Student: How does a small helical protein hold on to a site crowded with arginines, with only a few hydrophobic side chains among them? That is the problem posed by this class I SAM-dependent methyltransferase from Paenibacillus, and our starting point is an 80-residue minibinder.

The target, possibly a single domain of the enzyme: MKYFWEGYIHPILRLLRPRHIVEIGSAQGWNTHNLLRYISFSRRRLTIIDPSPMFDVQAVQEQHGERFQPLLDISLHALPKIEQCDVVLIDGDHNWYTVYHELQLLTKIDPFPVVLFHDVEWPYARRDMYYFPETIPETFRHEYANLGVRRGHSQLTEDGMNASFCNAITEGGARNGVLTAVEDFLQQTELPLSYYHVAKQYGLGILVAGATSRQRRLIEYLNKQPSIERR

The starting binder: MEEFLKAFKKMAEAAAKAETKEEYEDVGDNFQKAAVASIEAFVEANKGDDSDDVKNTLKYMKDLATKQMSKMEDIADAMP

Structure prediction before any mutation:
Amino acid sequence: MKYFWEGYIHPILRLLRPRHIVEIGSAQGWNTHNLLRYISFSRRRLTIIDPSPMFDVQAVQEQHGERFQPLLDISLHALPKIEQCDVVLIDGDHNWYTVYHELQLLTKIDPFPVVLFHDVEWPYARRDMYYFPETIPETFRHEYANLGVRRGHSQLTEDGMNASFCNAITEGGARNGVLTAVEDFLQQTELPLSYYHVAKQYGLGILVAGATSRQRRLIEYLNKQPSIERR
Amino acid sequence: MEEFLKAFKKMAEAAAKAETKEEYEDVGDNFQKAAVASIEAFVEANKGDDSDDVKNTLKYMKDLATKQMSKMEDIADAMP
């Protein structure tokens, strides 16, 4: 998400003027700090959803007070607690099952929030990765290994990227990867969603319902950006 | 501190020129960004200084930025 801040995420936030932002997957907090600056001294608030953030959550809570709400849990357990939000950033577990069900849960929020996805390009667009494979029902879980990913190679390798993670052995096919989950959701949902895609640096996906005047202005803005593809 | 007060001056000048809700909202966003940057610079310049003077100044800067943002948000919300 950090690569996309100046060119994409920050401009989108300025157009939407969200009062409540939810970040799924905070990790080291690189994008979280950008969001914390965005909400500082304002009525805007940030909820993070991450079972194990790699930064001092208590220090952030003390600094930002009621503007910052950490939910230290997996997204599928925490999202039902979110009654309303304007923007969701999805950068948590990089697999079909998790992303598909995150989107299903978000359909209960009215109006449907603008959703930003990381990892809609290689390596995890069409390949599952599991932080906690035991949390994925067996019928949705691909065979996986602690072997790395390499661009241009469907087979996992020992010297590939992210070799310490649980990467699906196969690439492609049904119910495999983040972009596949977004596409499957779009095919099944009755919501009138537009999808926008940025093919740089593991990808940025944008879902917009146009449910509010600010969301419709965002659609007009996105349609004019040559680096952004409507799909 | 000088950069912090400059953010207020620039905000006041821009607010006087703003004619639409969107223009006024942009004034608020630009002020907020500048206030954050100046407060971060103050913190870095005084890193390791635990004196009451530094602590009280930082609290005053944060409180003042919060009050100004609240006022600007109220004004923008009231615009057509």

Tutor: The binder meets that surface with its second and third helices. All the structures and outcomes we discuss are predictions from models, untested by experiment. Each variant is built on the best design so far, called the reference, and compared with it.

Student: What does Glu73Leu, in the binder's third helix, do?

Tutor: It underperforms the starting design in silico by a wide margin. Glu73 lies against the target's Ser42 and Arg43, forming a salt bridge with the Arg43 side chain and a hydrogen bond to its backbone. Leucine can make neither bond, which may explain the loss. The variant's placement on the target is too uncertain to say what the leucine touches.

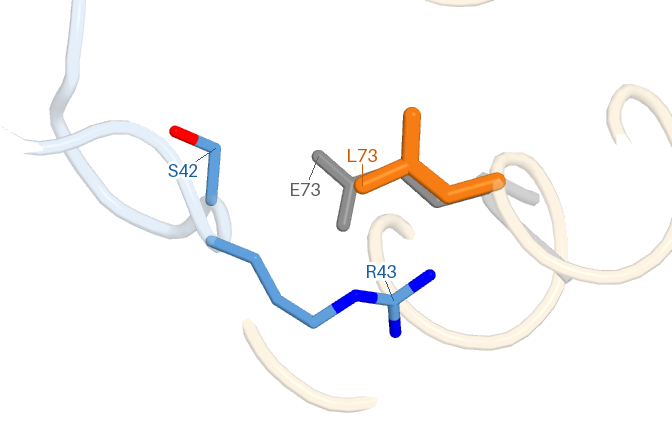
Glu73Leu beside target Ser42 and Arg43, with the old side chain in gray, the new one in orange and target residues in blue. The close-ups each come from a single predicted structure, whose polar contacts are dashed; the discussion ignores those that don't recur across predictions.

Student: And Ala35Leu, in the second helix?

Tutor: This mutation is expected to enhance affinity. Ala35 has no consistent contact with the target, while the longer leucine just grazes Phe41, on a target loop. It may extend the hydrophobic surface around that ring, though so light a touch hardly explains the gain. Leu35 is carried forward in the new reference.

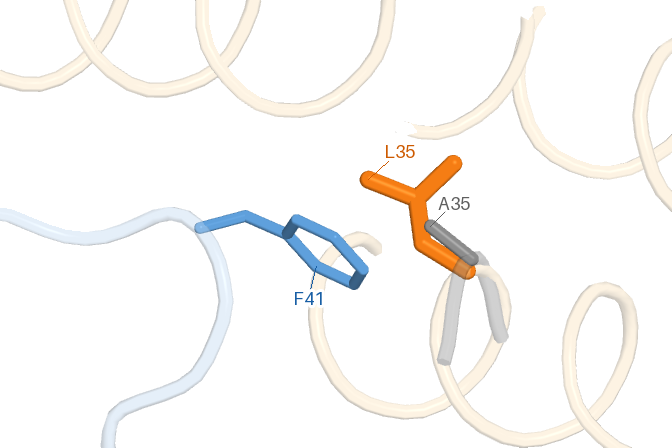
Ala35Leu with target Phe41.

Student: How does Glu40Gly fare?

Tutor: It underperforms the reference in silico. Glu40, further along the second helix, forms a salt bridge with the target's Arg37, and glycine has no lasting contact there. Glycine also tends to destabilize helices, so the cost could come from both the missing charge and a looser backbone.

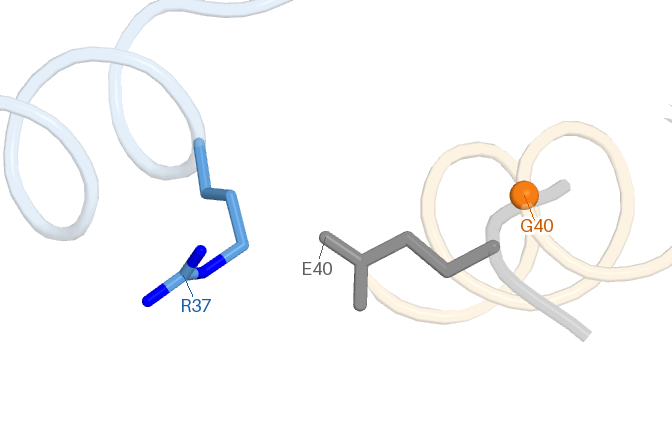
Glu40Gly with target Arg37.

Student: What about Glu25Pro?

Tutor: A large reduction in affinity is expected. Glu25 rests against the target's Arg17 and pairs with both Arg17 and Arg214, whereas proline only brushes Arg14 and Arg17. Elsewhere on the binder, Asp29 loses its salt bridge to Arg17, and Asn30 its hydrogen bond to Arg14. Proline lacks the backbone NH that a helix needs for hydrogen bonding, so it probably disturbs this stretch of the second helix as well as removing a charge.

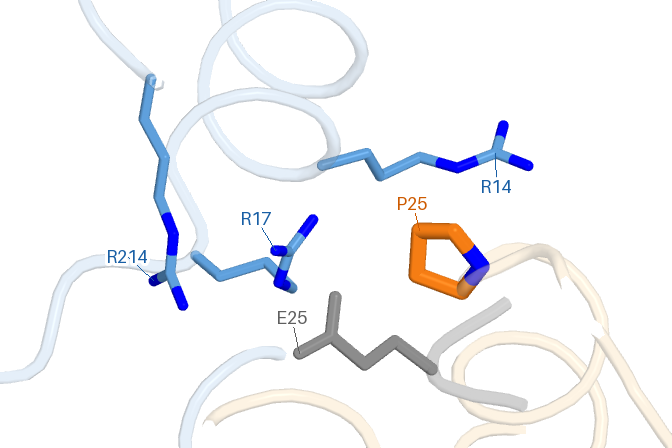
Glu25Pro with target Arg14, Arg17 and Arg214.

Student: What happens with Glu73Tyr?

Tutor: The variant underperforms in silico, and Glu73 stays. Tyrosine still lies against the target's Ser42 and Arg43, but the salt bridge and the backbone hydrogen bond are gone. Together with the leucine result, this suggests that the position depends on the carboxylate's polar bonds, and that covering the same surface is not enough.

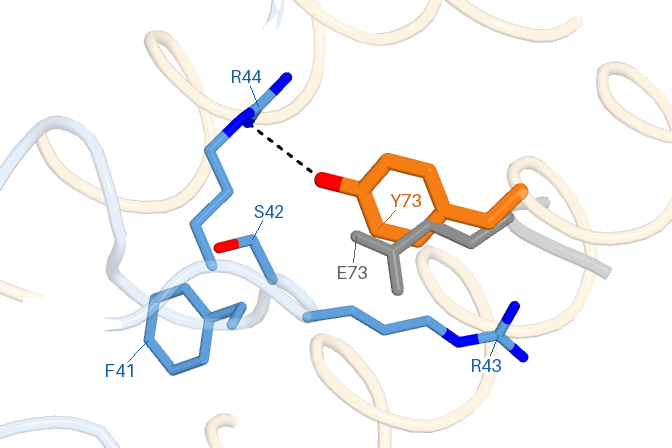
Glu73Tyr with the target loop from Phe41 to Arg44.

Student: And Gln32Val?

Tutor: It is expected to reduce affinity. From the second helix, Gln32 hydrogen-bonds to the target backbone at Arg37, Tyr38 and Ser40, where a helix gives way to a loop. Valine is short and nonpolar and only skims those residues. The binder's Val36 also loses its contact with target Phe41. Helix ends often expose backbone carbonyls, and the glutamine amide seems well placed to satisfy them.

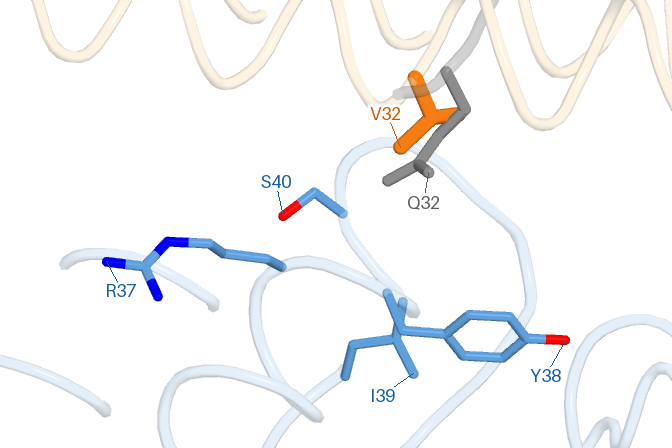
Gln32Val with target Arg37, Tyr38, Ile39 and Ser40.

Student: What comes of Thr66Glu, in the third helix?

Tutor: It performs about as well as the reference in silico and is not kept. Thr66 makes glancing contact with the target's Phe41, while glutamate forms a salt bridge with the target's Arg67 instead. A new ion pair need not bring a net gain, perhaps because both charges give up favorable contact with water to form it.

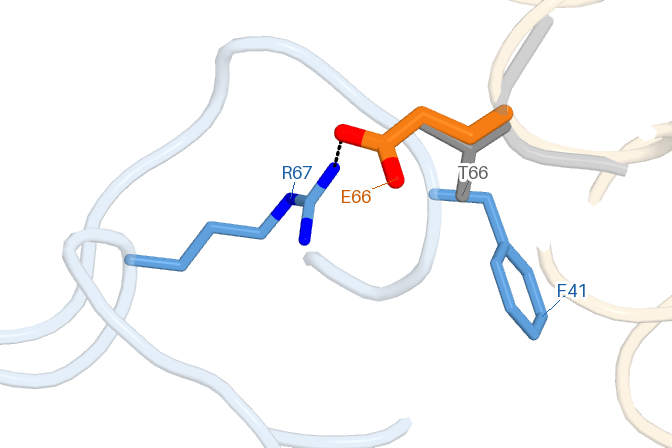
Thr66Glu with target Phe41 and Arg67.

Student: How about Lys62Phe?

Tutor: Affinity is expected to fall. Lys62, also in the third helix, lies against the target's Phe41, and the replacement ring does too, so the contacts don't explain the difference. One possibility is that lysine's flexible chain can line the target ring while leaving its charged tip in water, which a rigid phenylalanine cannot mimic.

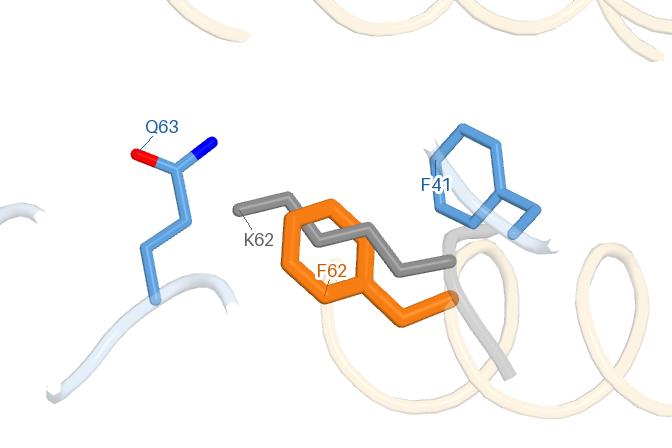
Lys62Phe with target Phe41 and Gln63.

Student: What does Glu22Trp do?

Tutor: It outperforms the reference in silico. Glu22, near the start of the second helix, forms a salt bridge with the target's Arg217. Tryptophan gives that up and settles against the same arginine. A broad indole ring can cover an arginine's hydrocarbon stem or stack with its guanidinium group, which plausibly repays the lost ion pair. Trp22 joins Leu35 in the reference.

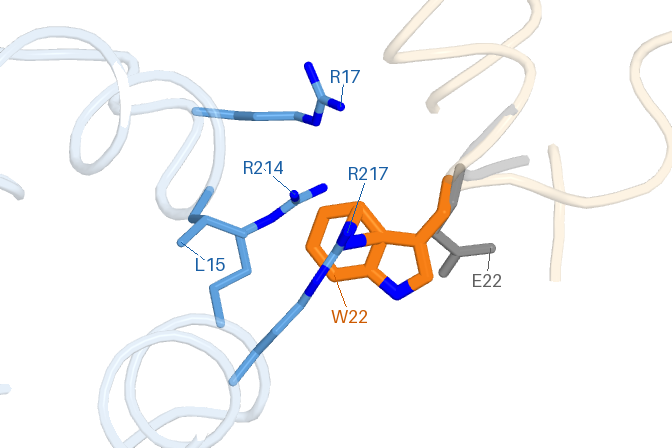
Glu22Trp with target Leu15, Arg17, Arg214 and Arg217.

Student: And Ile39Leu?

Tutor: This one underperforms in silico. Both side chains sit against the target's Phe41, and in the variant the binder's Leu35, a helical turn away, makes firmer contact with that ring too. Nothing in those contacts accounts for the decline. The two isomers branch at different carbons, so isoleucine may simply fit the space better.

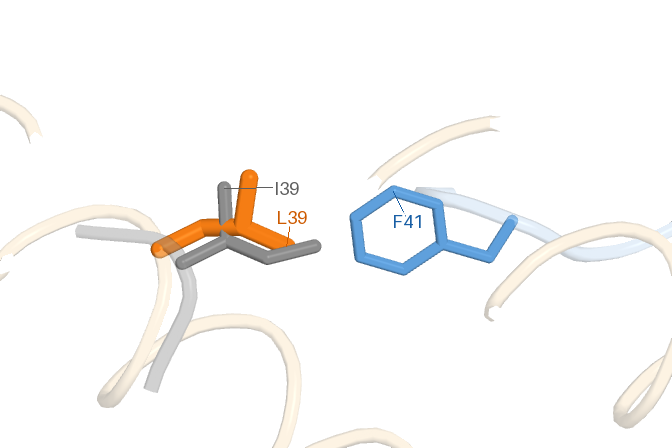
Ile39Leu with target Phe41.

Student: What is the result of Asp29Trp?

Tutor: It is expected to reduce affinity sharply. Asp29, in the second helix, sits amid the target's Arg14, Arg17 and Arg44 and forms salt bridges with all of them. Tryptophan lies against His10, Arg14 and Tyr38 instead. The binder's Asn30 loses its hydrogen bond to Arg14, although Leu35 gains contact with Phe41. The new hydrophobic contacts apparently cannot replace a negative charge shared by a whole cluster of arginines. At position 22, the same ring displaces only an isolated ion pair.

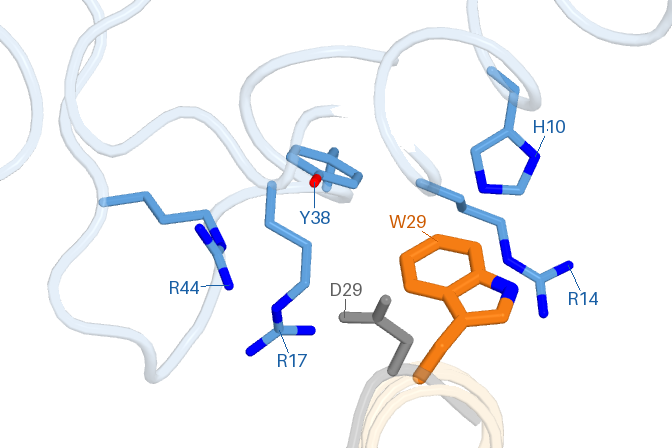
Asp29Trp with target His10, Arg14, Arg17, Tyr38 and Arg44.

Student: How does Lys33Glu turn out?

Tutor: The predictions point to enhanced affinity. Lys33, a turn along from Asp29, has no stable contact with the target. Glutamate forms a hydrogen bond with the target's His10 and a salt bridge with Arg14, and the binder's Asp26 picks up a salt bridge with Arg17. Reversing the charge probably removes repulsion from this positive patch while adding attraction. The reference now carries Trp22, Glu33 and Leu35.

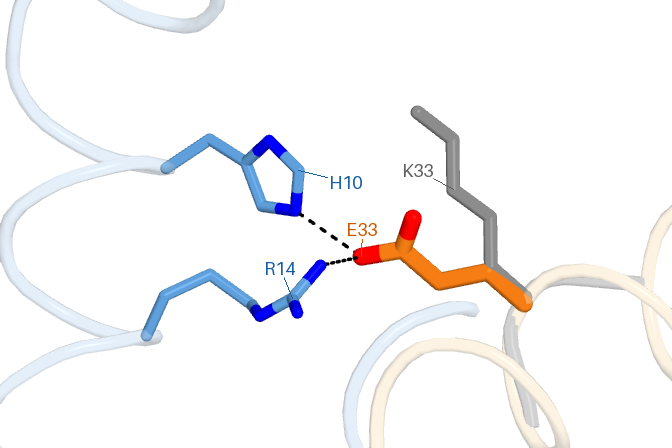
Lys33Glu with target His10 and Arg14.

Student: What about Gln32Asp?

Tutor: It underperforms heavily in silico. The hydrogen bonds from Gln32 to the target backbone at Arg37, Tyr38 and Ser40 disappear. Aspartate bonds to the backbone of Phe41 instead, and the binder's Leu35 gains contact with that residue, but evidently neither compensates. Like valine, aspartate is shorter than glutamine and has no side-chain NH to donate. Both results suggest that this spot needs reach and a hydrogen-bond donor, however positive the wider surface is.

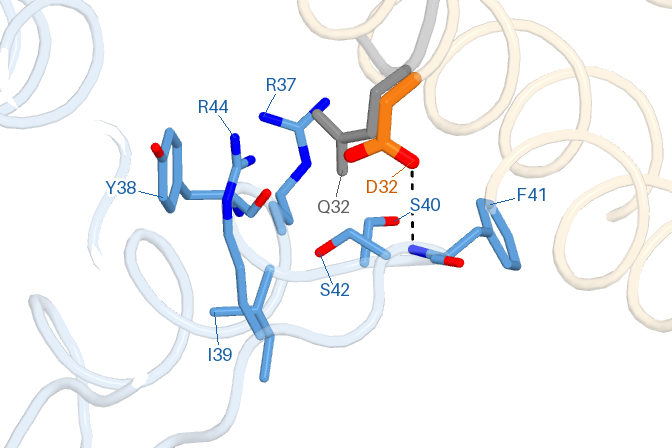
Gln32Asp with target residues Arg37 through Ser42, and Arg44.

Student: And Asp26Gln?

Tutor: Expected affinity is essentially unchanged, so Asp26 stays. Its salt bridges with the target's Arg14 and Arg17 give way to a hydrogen bond from glutamine to Arg14, and the binder's Trp22 loses a contact it makes with Arg17 in the reference. The charge may be dispensable here because Glu25, Asp29 and Glu33 on the binder already serve those arginines.

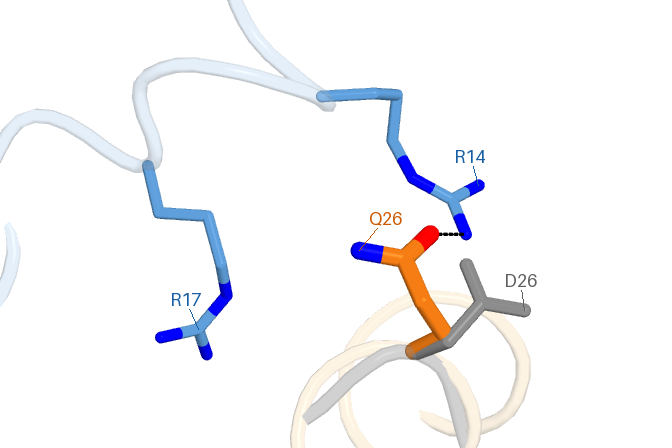
Asp26Gln with target Arg14 and Arg17.

Student: What does Asn30Asp do?

Tutor: It roughly matches the reference in silico and is not adopted. The hydrogen bond from Asn30 to the target's Arg14 becomes a salt bridge. That arginine already pairs with the binder's Asp26, Asp29 and Glu33, so another carboxylate may add about as much repulsion among neighbors as attraction to the target.

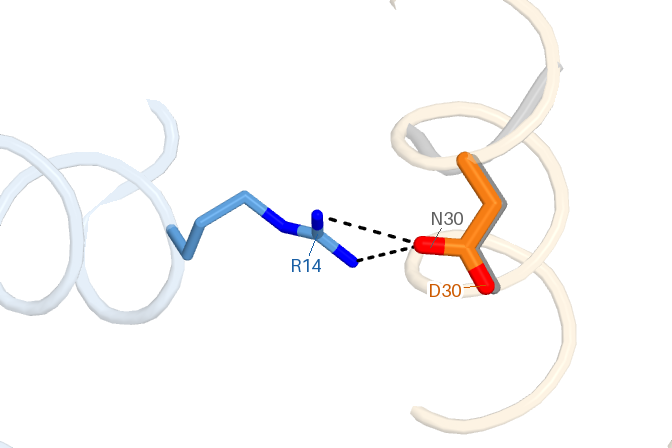
Asn30Asp with target Arg14.

Student: Which design comes out best overall?

Tutor: The one combining Glu22Trp, Lys33Glu and Ala35Leu. It far outperforms the starting design in silico, and its interface is predicted with confidence.

Its sequence: MEEFLKAFKKMAEAAAKAETKWEYEDVGDNFQEALVASIEAFVEANKGDDSDDVKNTLKYMKDLATKQMSKMEDIADAMP

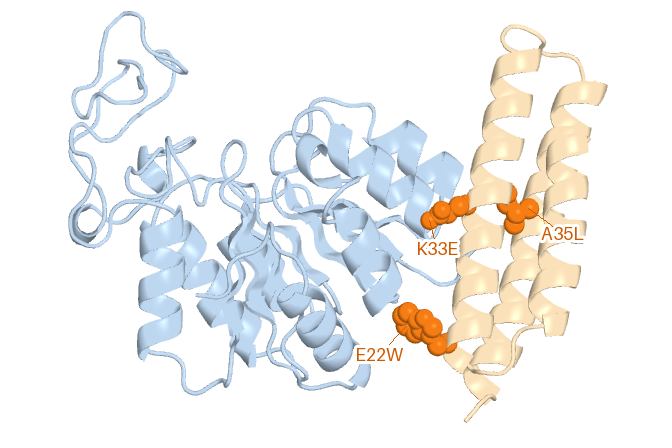
The final complex, with the target in pale blue, the binder in pale orange and the side chains that differ from the start as orange spheres.

Student: So what does this target want from a binder?

Tutor: The predictions favor carboxylates at particular places on the binder: Asp29 among the target's Arg14, Arg17 and Arg44, Glu73 at Arg43, Glu33 at His10 and Arg14, and Glu40 at Arg37. Glu25 probably belongs with them, though a proline substitution cannot separate charge from helix shape. Binder position 32 favors glutamine, with its long reach to the target backbone, and position 22 favors tryptophan, which in the final design lies against the target's Leu15, Arg17 and Arg217.

Around the target's Phe41, the modelled binder supplies a largely nonpolar lining of Val36, Ile39, Lys62, Ala65 and Met69, with Leu35 nearby. Even an isomer at 39 or a ring at 62 is predicted to cost affinity. Positions 26, 30 and 66 tolerate the polar swaps tried, without benefit. The predictions argue against proline or glycine in the second helix, lysine at 33, shorter side chains at 32, and hydrophobic replacements for the carboxylates at 29 and 73.